The target is a putative pterin-4-alpha-carbinolamine dehydratase from Actinomycetota.

Target sequence: MAELLTEDQIDDALSHLPGWRRDGATLVRSAELASFVQAIQVVNRVAEIAENDDHHPDIDIRWRTLVFHLSTHSAGGLTSKDVALAAEIDTVLDALAG

Starting minibinder sequence: MSREQLLDIAAELAAKLAAADSVGEALDAVVEVFEKYNAPPESIRYGSDPEDVEQYVTVSRDGSDATIIWPGESGQYLEIRLRAR

Predicted complex (target, then binder):
């Protein structure tokens, strides 16, 4: 059950997600990859995860720079799904950013 | 990119995206086209809250801007913006 996180829950989650910041009702992280091909490989891997979880980020792609925006639009804010997706994105970036 | 490159990229990308049956295939098409032309897009957006439309392409009257939308399955989409300078 994905319910809106409280402010304390969000603060606690961010303490474990050092690359992420909060911007209103979204979690935001940027990453610069070594190449456009690598940036798109990250997007593809994240899209696979999103399909499996039935929860999708918004990703802005500016050549080899990615900006991830996470929110649960149906709930009107941040839920545990957003925190889980953030951690999964971090794992993809750790594996592919090199 | 030049206005001539913009039109070529938009046409080729639209054709390849029309044949794409998955996000993975669509992203492969994006990589293939932009690597071929070695000219970056203005921006690309991946999202899960698209308008309910078929794939579409718009090109501005003077050929300086284009937008290509790939409306994937399950609410996924790609938006590719091109700008000539």
């Amino acid at each position: 059950m994905a319910e809106l996180l409280t402010e304390d829950q969000i603060d606690d989650a961010l303490s474990h997600l050092p690359g992420w910041r909060r911007d209103g009702a979204t979690l935001v992280r940027s990453a610069e990859l070594a190449s456009f091909v690598q940036a798109i490989q990250v997007v593809n891997r994240v899209a696979e995860i999103a399909e499996n979880d039935d929860h999708h980020p918004d990703i802005d792609i500016r050549w080899r720079t990615l900006v991830f925006h996470l929110s649960t639009h149906s709930a009107g804010g941040l839920t545990s799904k957003d925190v889980a997706l953030a951690a999964e994105i971090d794992t993809v970036l750790d594996a592919l950013a090199g | 990119m030049s206005r001539e490159q913009l039109l070529d990229i938009a046409a080729e990308l639209a054709a390849k995206l029309a044949a794409a049956d998955s996000v993975g295939e669509a992203l492969d098409a994006v990589v293939e086209v932009f690597e071929k032309y070695n000219a970056p897009p203005e921006s690309i957006r991946y999202g899960s809250d698209p308008e309910d439309v078929e794939q579409y392409v718009t090109v501005s009257r003077d050929g300086s801007d284009a937008t290509i939308i790939w409306p994937g399955e399950s609410g996924q989409y790609l938006e590719i913006r091109l700008r000539a300078r």

However believable they look, all the structures and binding effects here are computed, not measured.

## Mutant 1: position 44

If the binder carried I to V at position 44, would its predicted binding get stronger?

Result: No, it is predicted to weaken. On the binder's first strand, I44 packs against target F36 and I61 and forms a backbone hydrogen bond with I61. Valine keeps both I61 interactions but loses F36, probably because it is one carbon shorter. The starting design remains the reference, the best so far, on which each mutant is built.

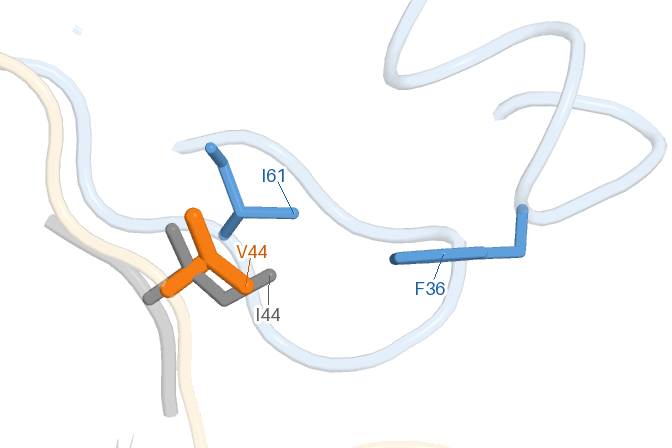
I to V at position 44 beside target F36 and I61, with the old side chain gray, the new one orange and target residues blue. The close-ups each come from a single predicted structure, whose polar contacts are dashed; the text counts only contacts that most of the models share.

## Mutant 2: position 21

Would D to S at position 21 make the binder bind any differently in the model?

Result: No, essentially no differently. Neither side chain makes lasting contact with the target from this loop, and the reference stays.

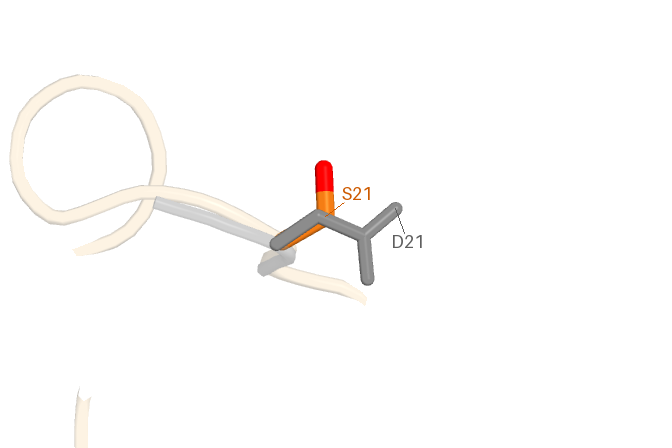
D to S at position 21, with no target residue near enough to draw.

## Mutant 3: position 47

Does G to P at position 47 hurt or help predicted binding?

Result: It hurts badly. Both residues only graze target P57 and D58, but contacts shift around them. Binder S48 and D49 gain some, while binder Y46 loses target P57 and binder Q76 loses its hydrogen bond to target E51. Proline's constrained backbone may distort the strand.

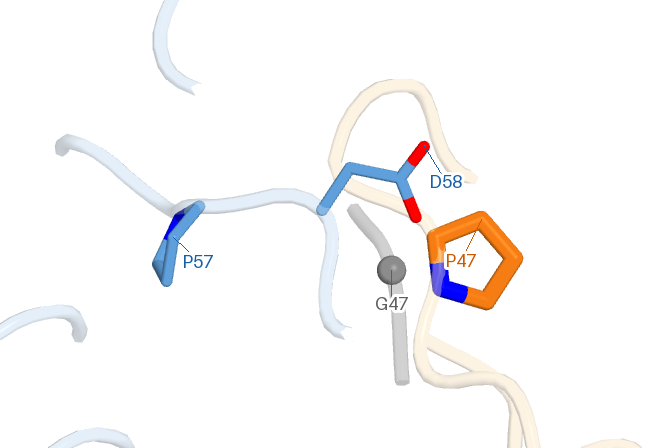
G to P at position 47, near target P57 and D58.

## Mutant 4: position 46

Gain, loss or no change from Y to R at position 46?

Result: A large predicted loss. Binder Y46 rests against target A47, P57 and I59, with a backbone hydrogen bond to I59. With arginine, the binder cannot be placed reliably. A flexible, charged side chain is probably a poor substitute for an aromatic ring on this nonpolar patch.

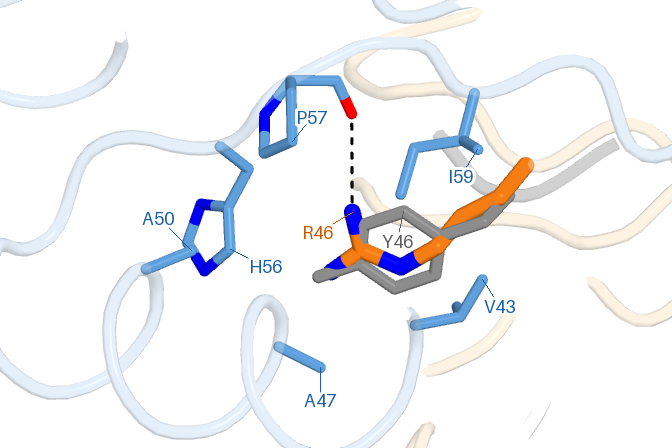
Y to R at position 46, with target residues including A47, P57 and I59.

## Mutant 5: position 40

Is P to L at position 40 a favorable change for binding?

Result: Yes, it is predicted to be favorable. From its loop, binder P40 touches only target W63, whereas leucine reaches both W63 and F36. Binder P41 also moves from target W63 to F36. The longer hydrophobic side chain seems to cover these aromatic rings better, and this mutant becomes the reference.

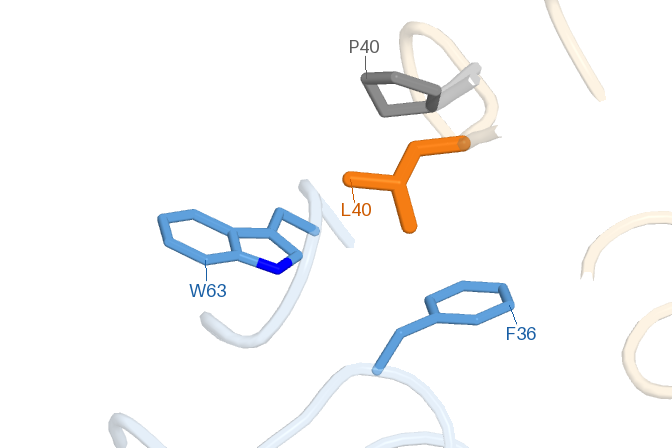
P to L at position 40, beside target F36 and W63.

## Mutant 6: positions 27, 49 and 73

Is a mutant with L to K at position 27, D to P at position 49 and E to L at position 73 worse than the reference?

Result: Yes, it is predicted to be far worse, and its placement is uncertain. Of the original residues, only L27 steadily touches the target, at I40, V43 and N44. A charge on that largely nonpolar surface is a plausible culprit, though the mutations are not separated.

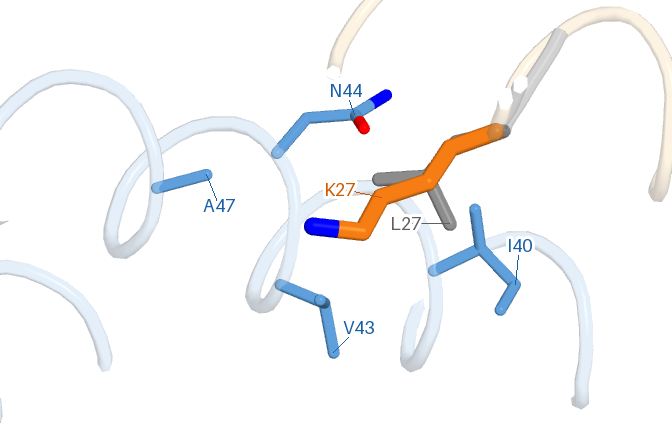
L to K at position 27, with target I40, V43, N44 and A47.

## Mutant 7: position 73

With E to A at position 73, would predicted binding get stronger?

Result: No, it stays about the same. Binder E73 has no stable target contact. Alanine just brushes target E51, and binder Q76 now packs against that glutamate too, with no evident benefit. The mutation is not kept.

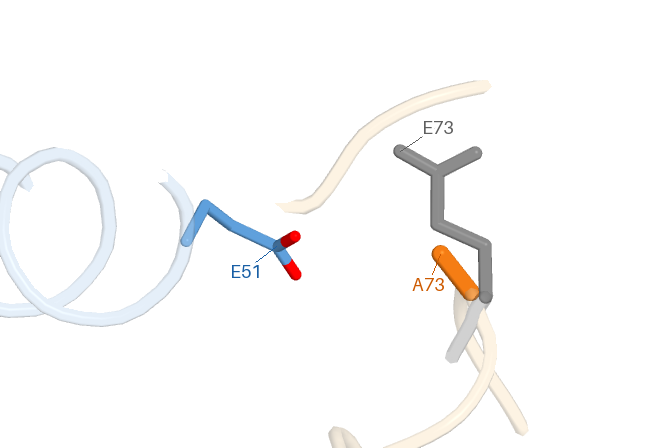
E to A at position 73, near target E51.

## Mutant 8: positions 40, 73 and 76

Would L to G at position 40, E to A at position 73 and Q to E at position 76 alter binding?

Result: Yes, predicted binding is much weaker. Glycine gives up leucine's contacts with target F36 and W63, and binder V30 loses F36 as well. Binder A73 has no lasting contact, while E76 still touches target H56 but puts a negative charge near target E51. Lost hydrophobic packing is a likely cause, though this mutant alone cannot exclude repulsion.

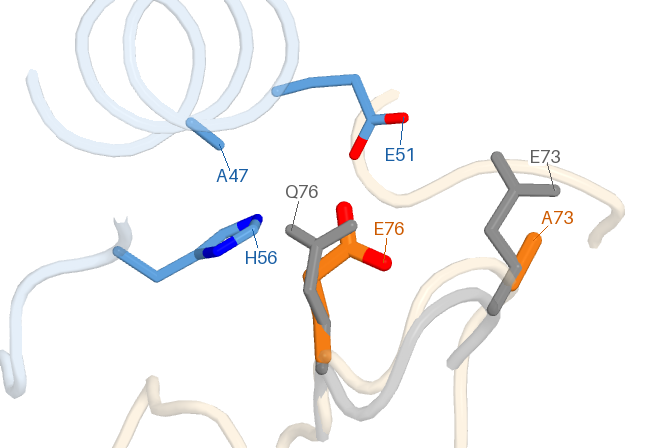
Q to E at position 76 and E to A at position 73, with target A47, E51 and H56.

## Mutant 9: position 48

Does S to Y at position 48 hurt or help?

Result: It helps predicted binding. Serine and tyrosine both lie against target H56, but an aromatic ring can offer histidine a broader surface, which may explain the gain. Binder Q76 also picks up contact with target E51. The new reference carries L40 and Y48.

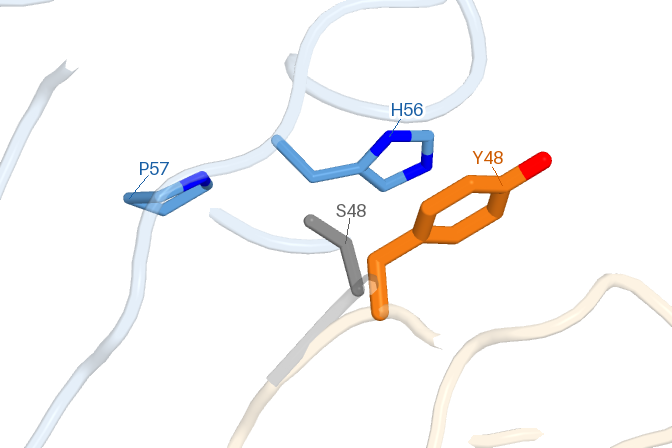
S to Y at position 48, beside target H56 and P57.

## Mutant 10: positions 43, 45 and 46

Gain, loss or no change from S to Q at position 43, R to T at position 45 and Y to K at position 46?

Result: A large computed loss. Binder Q43 adds a hydrogen bond to target R62, but T45 trades a salt bridge with target D60 for a hydrogen bond. Binder K46 holds on to target I59 and hydrogen-bonds to the P57 backbone, yet loses tyrosine's packing against target V43, A47 and P57. Binder Y48 also shifts from target H56 to H73. The new hydrogen bonds apparently cannot repay these combined losses.

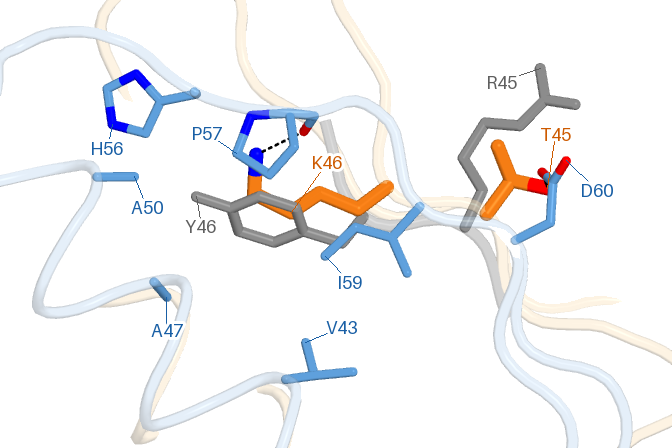
Y to K at position 46 and R to T at position 45, with target residues including A47, P57, I59 and D60.

## Mutant 11: positions 4, 10 and 71

Are E to R at position 4, A to L at position 10 and P to T at position 71 favorable together?

Result: Yes, the prediction is favorable. None of these positions steadily touches the target before or after, so contacts do not explain the gain. An effect on the binder's own fold is possible, but no single mutation can take the credit. All three join the reference.

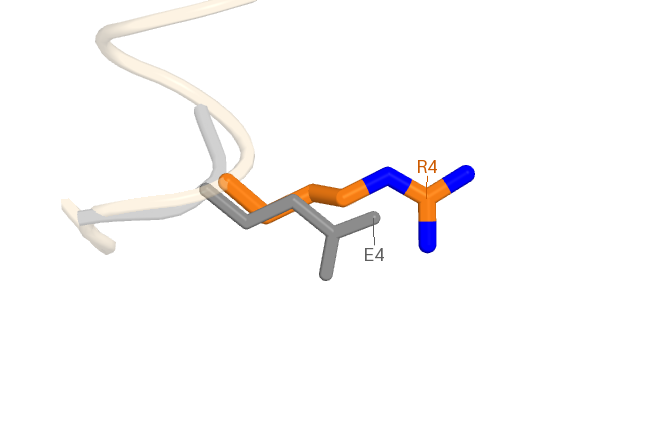
E to R at position 4, with no target residue within drawing range.

## Mutant 12: positions 27, 44 and 76

Is the binder worse with L to K at position 27, I to N at position 44 and Q to E at position 76?

Result: Yes, far worse in the model, which finds no dependable arrangement for the complex. In the reference, L27 covers target I40, V43 and N44, I44 meets target F36 and I61, and Q76 touches target H56. Making the first two polar plausibly undermines the hydrophobic center of the interface.

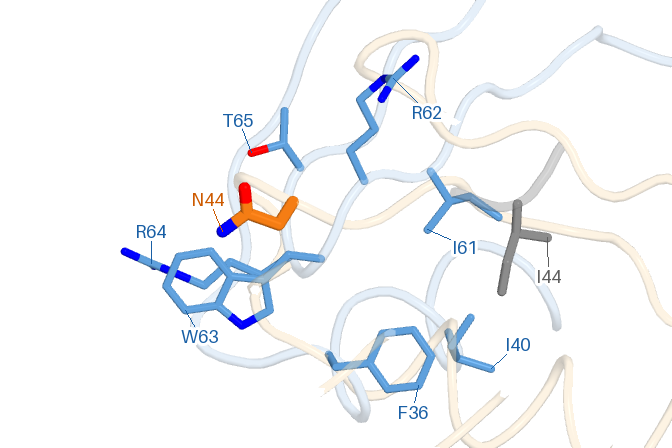
I to N at position 44, overlaid on the reference's pose, with target residues including F36, I40 and I61.

## Mutant 13: position 47

If the binder carried G to V at position 47, would it bind more strongly?

Result: No, binding is expected to weaken. Glycine skims target P57 and D58, and valine skims only D58, a difference that explains little. Since proline also loses here, the strand may need glycine's small size or backbone freedom.

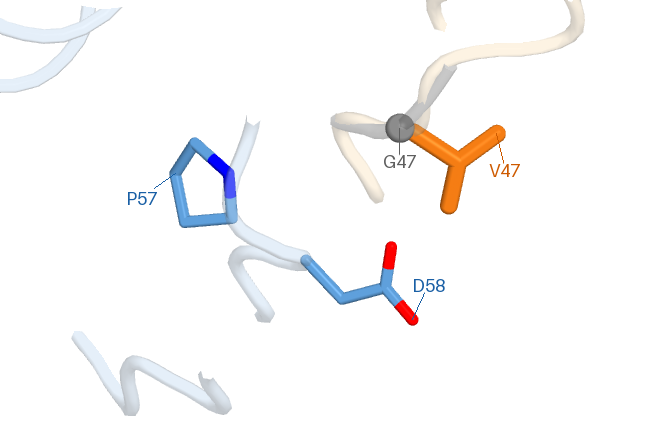
G to V at position 47, near target P57 and D58.

## Mutant 14: positions 22, 56 and 76

Would S to V at position 22, Y to E at position 56 and Q to E at position 76 leave predicted binding any different?

Result: No, it is essentially unchanged, and the reference stays. Binder positions 22 and 56 form no lasting target contacts. Binder E76 leaves target H56 to sit against the like-charged E51, while binder S74 gains a hydrogen bond to E51. Glutamate is tolerated in this company, suggesting that lost hydrophobic packing matters more in mutants 8 and 12.

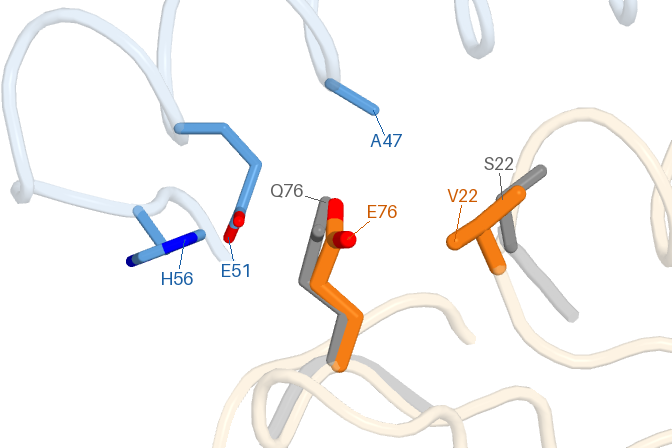
Q to E at position 76 and S to V at position 22, with target A47, E51 and H56.

## Mutant 15: position 27

Does L to Q at position 27 help or hurt?

Result: It hurts modelled binding. On the binder's second helix, glutamine still reaches target I40 and N44 but loses V43. Binder E35 also loses target V37, although binder V23 and S74 gain contacts with target A47 and E51, respectively. This patch seems to prefer a nonpolar partner, consistent with both mutants that place lysine here.

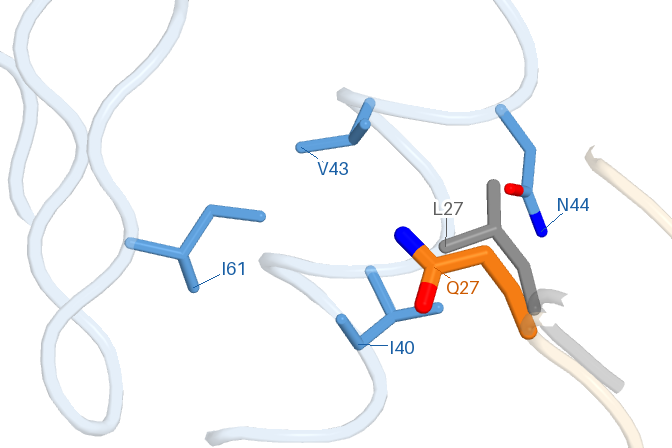
L to Q at position 27, with target I40, V43, N44 and I61.

## Mutant 16: position 74

Gain, loss or no change from S to H at position 74?

Result: No appreciable predicted change. Either residue makes only glancing contact with target E51 from this loop, so the reference stands.

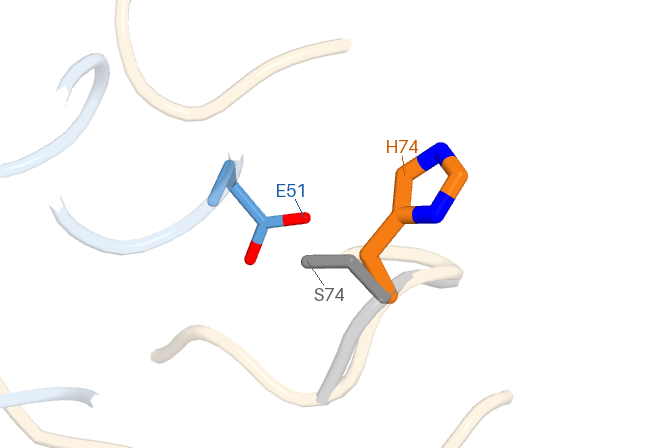
S to H at position 74, near target E51.

## What this target wants

The best design is mutant 11, predicted to be far better than the start, with a confidently modelled interface. It carries E to R at position 4, A to L at position 10, P to L at position 40, S to Y at position 48 and P to T at position 71.

Final sequence: MSRRQLLDILAELAAKLAAADSVGEALDAVVEVFEKYNALPESIRYGYDPEDVEQYVTVSRDGSDATIIWTGESGQYLEIRLRAR

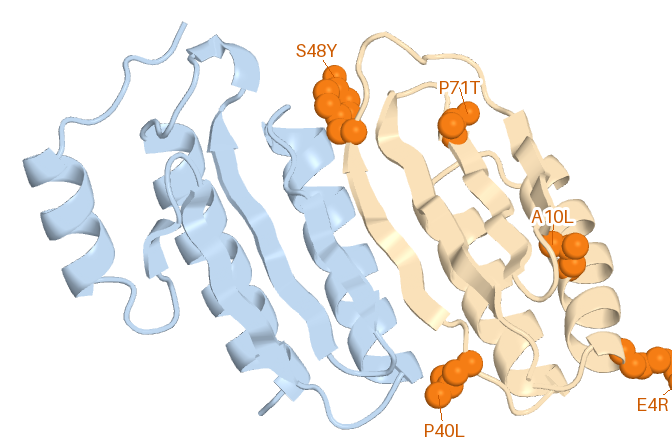
The final complex, with the target pale blue, the binder pale orange and side chains that differ from the start as orange spheres.

The predictions favor a binder strand that pairs its backbone with target I59 and I61 and brings substantial side chains along: isoleucine at 44 to reach target F36, tyrosine at 46 for target A47, P57 and I59, and tyrosine at 48 against target H56. Glycine fares best of the residues tried at binder position 47. Binder R45 supplies a salt bridge to target D60, though its value is never tested alone.

Around that strand, the predictions favor leucine at 27 against target I40, V43 and N44, and leucine at 40 across target F36 and W63. Binder R4, L10 and T71 help as a group, away from the interface, while the single mutations at loop positions 21, 73 and 74 make little difference. The changes to avoid, by these predictions, are smaller side chains at binder positions 40 and 44, proline or valine at 47, a polar residue at 27, and a positive charge in place of the ring at 46.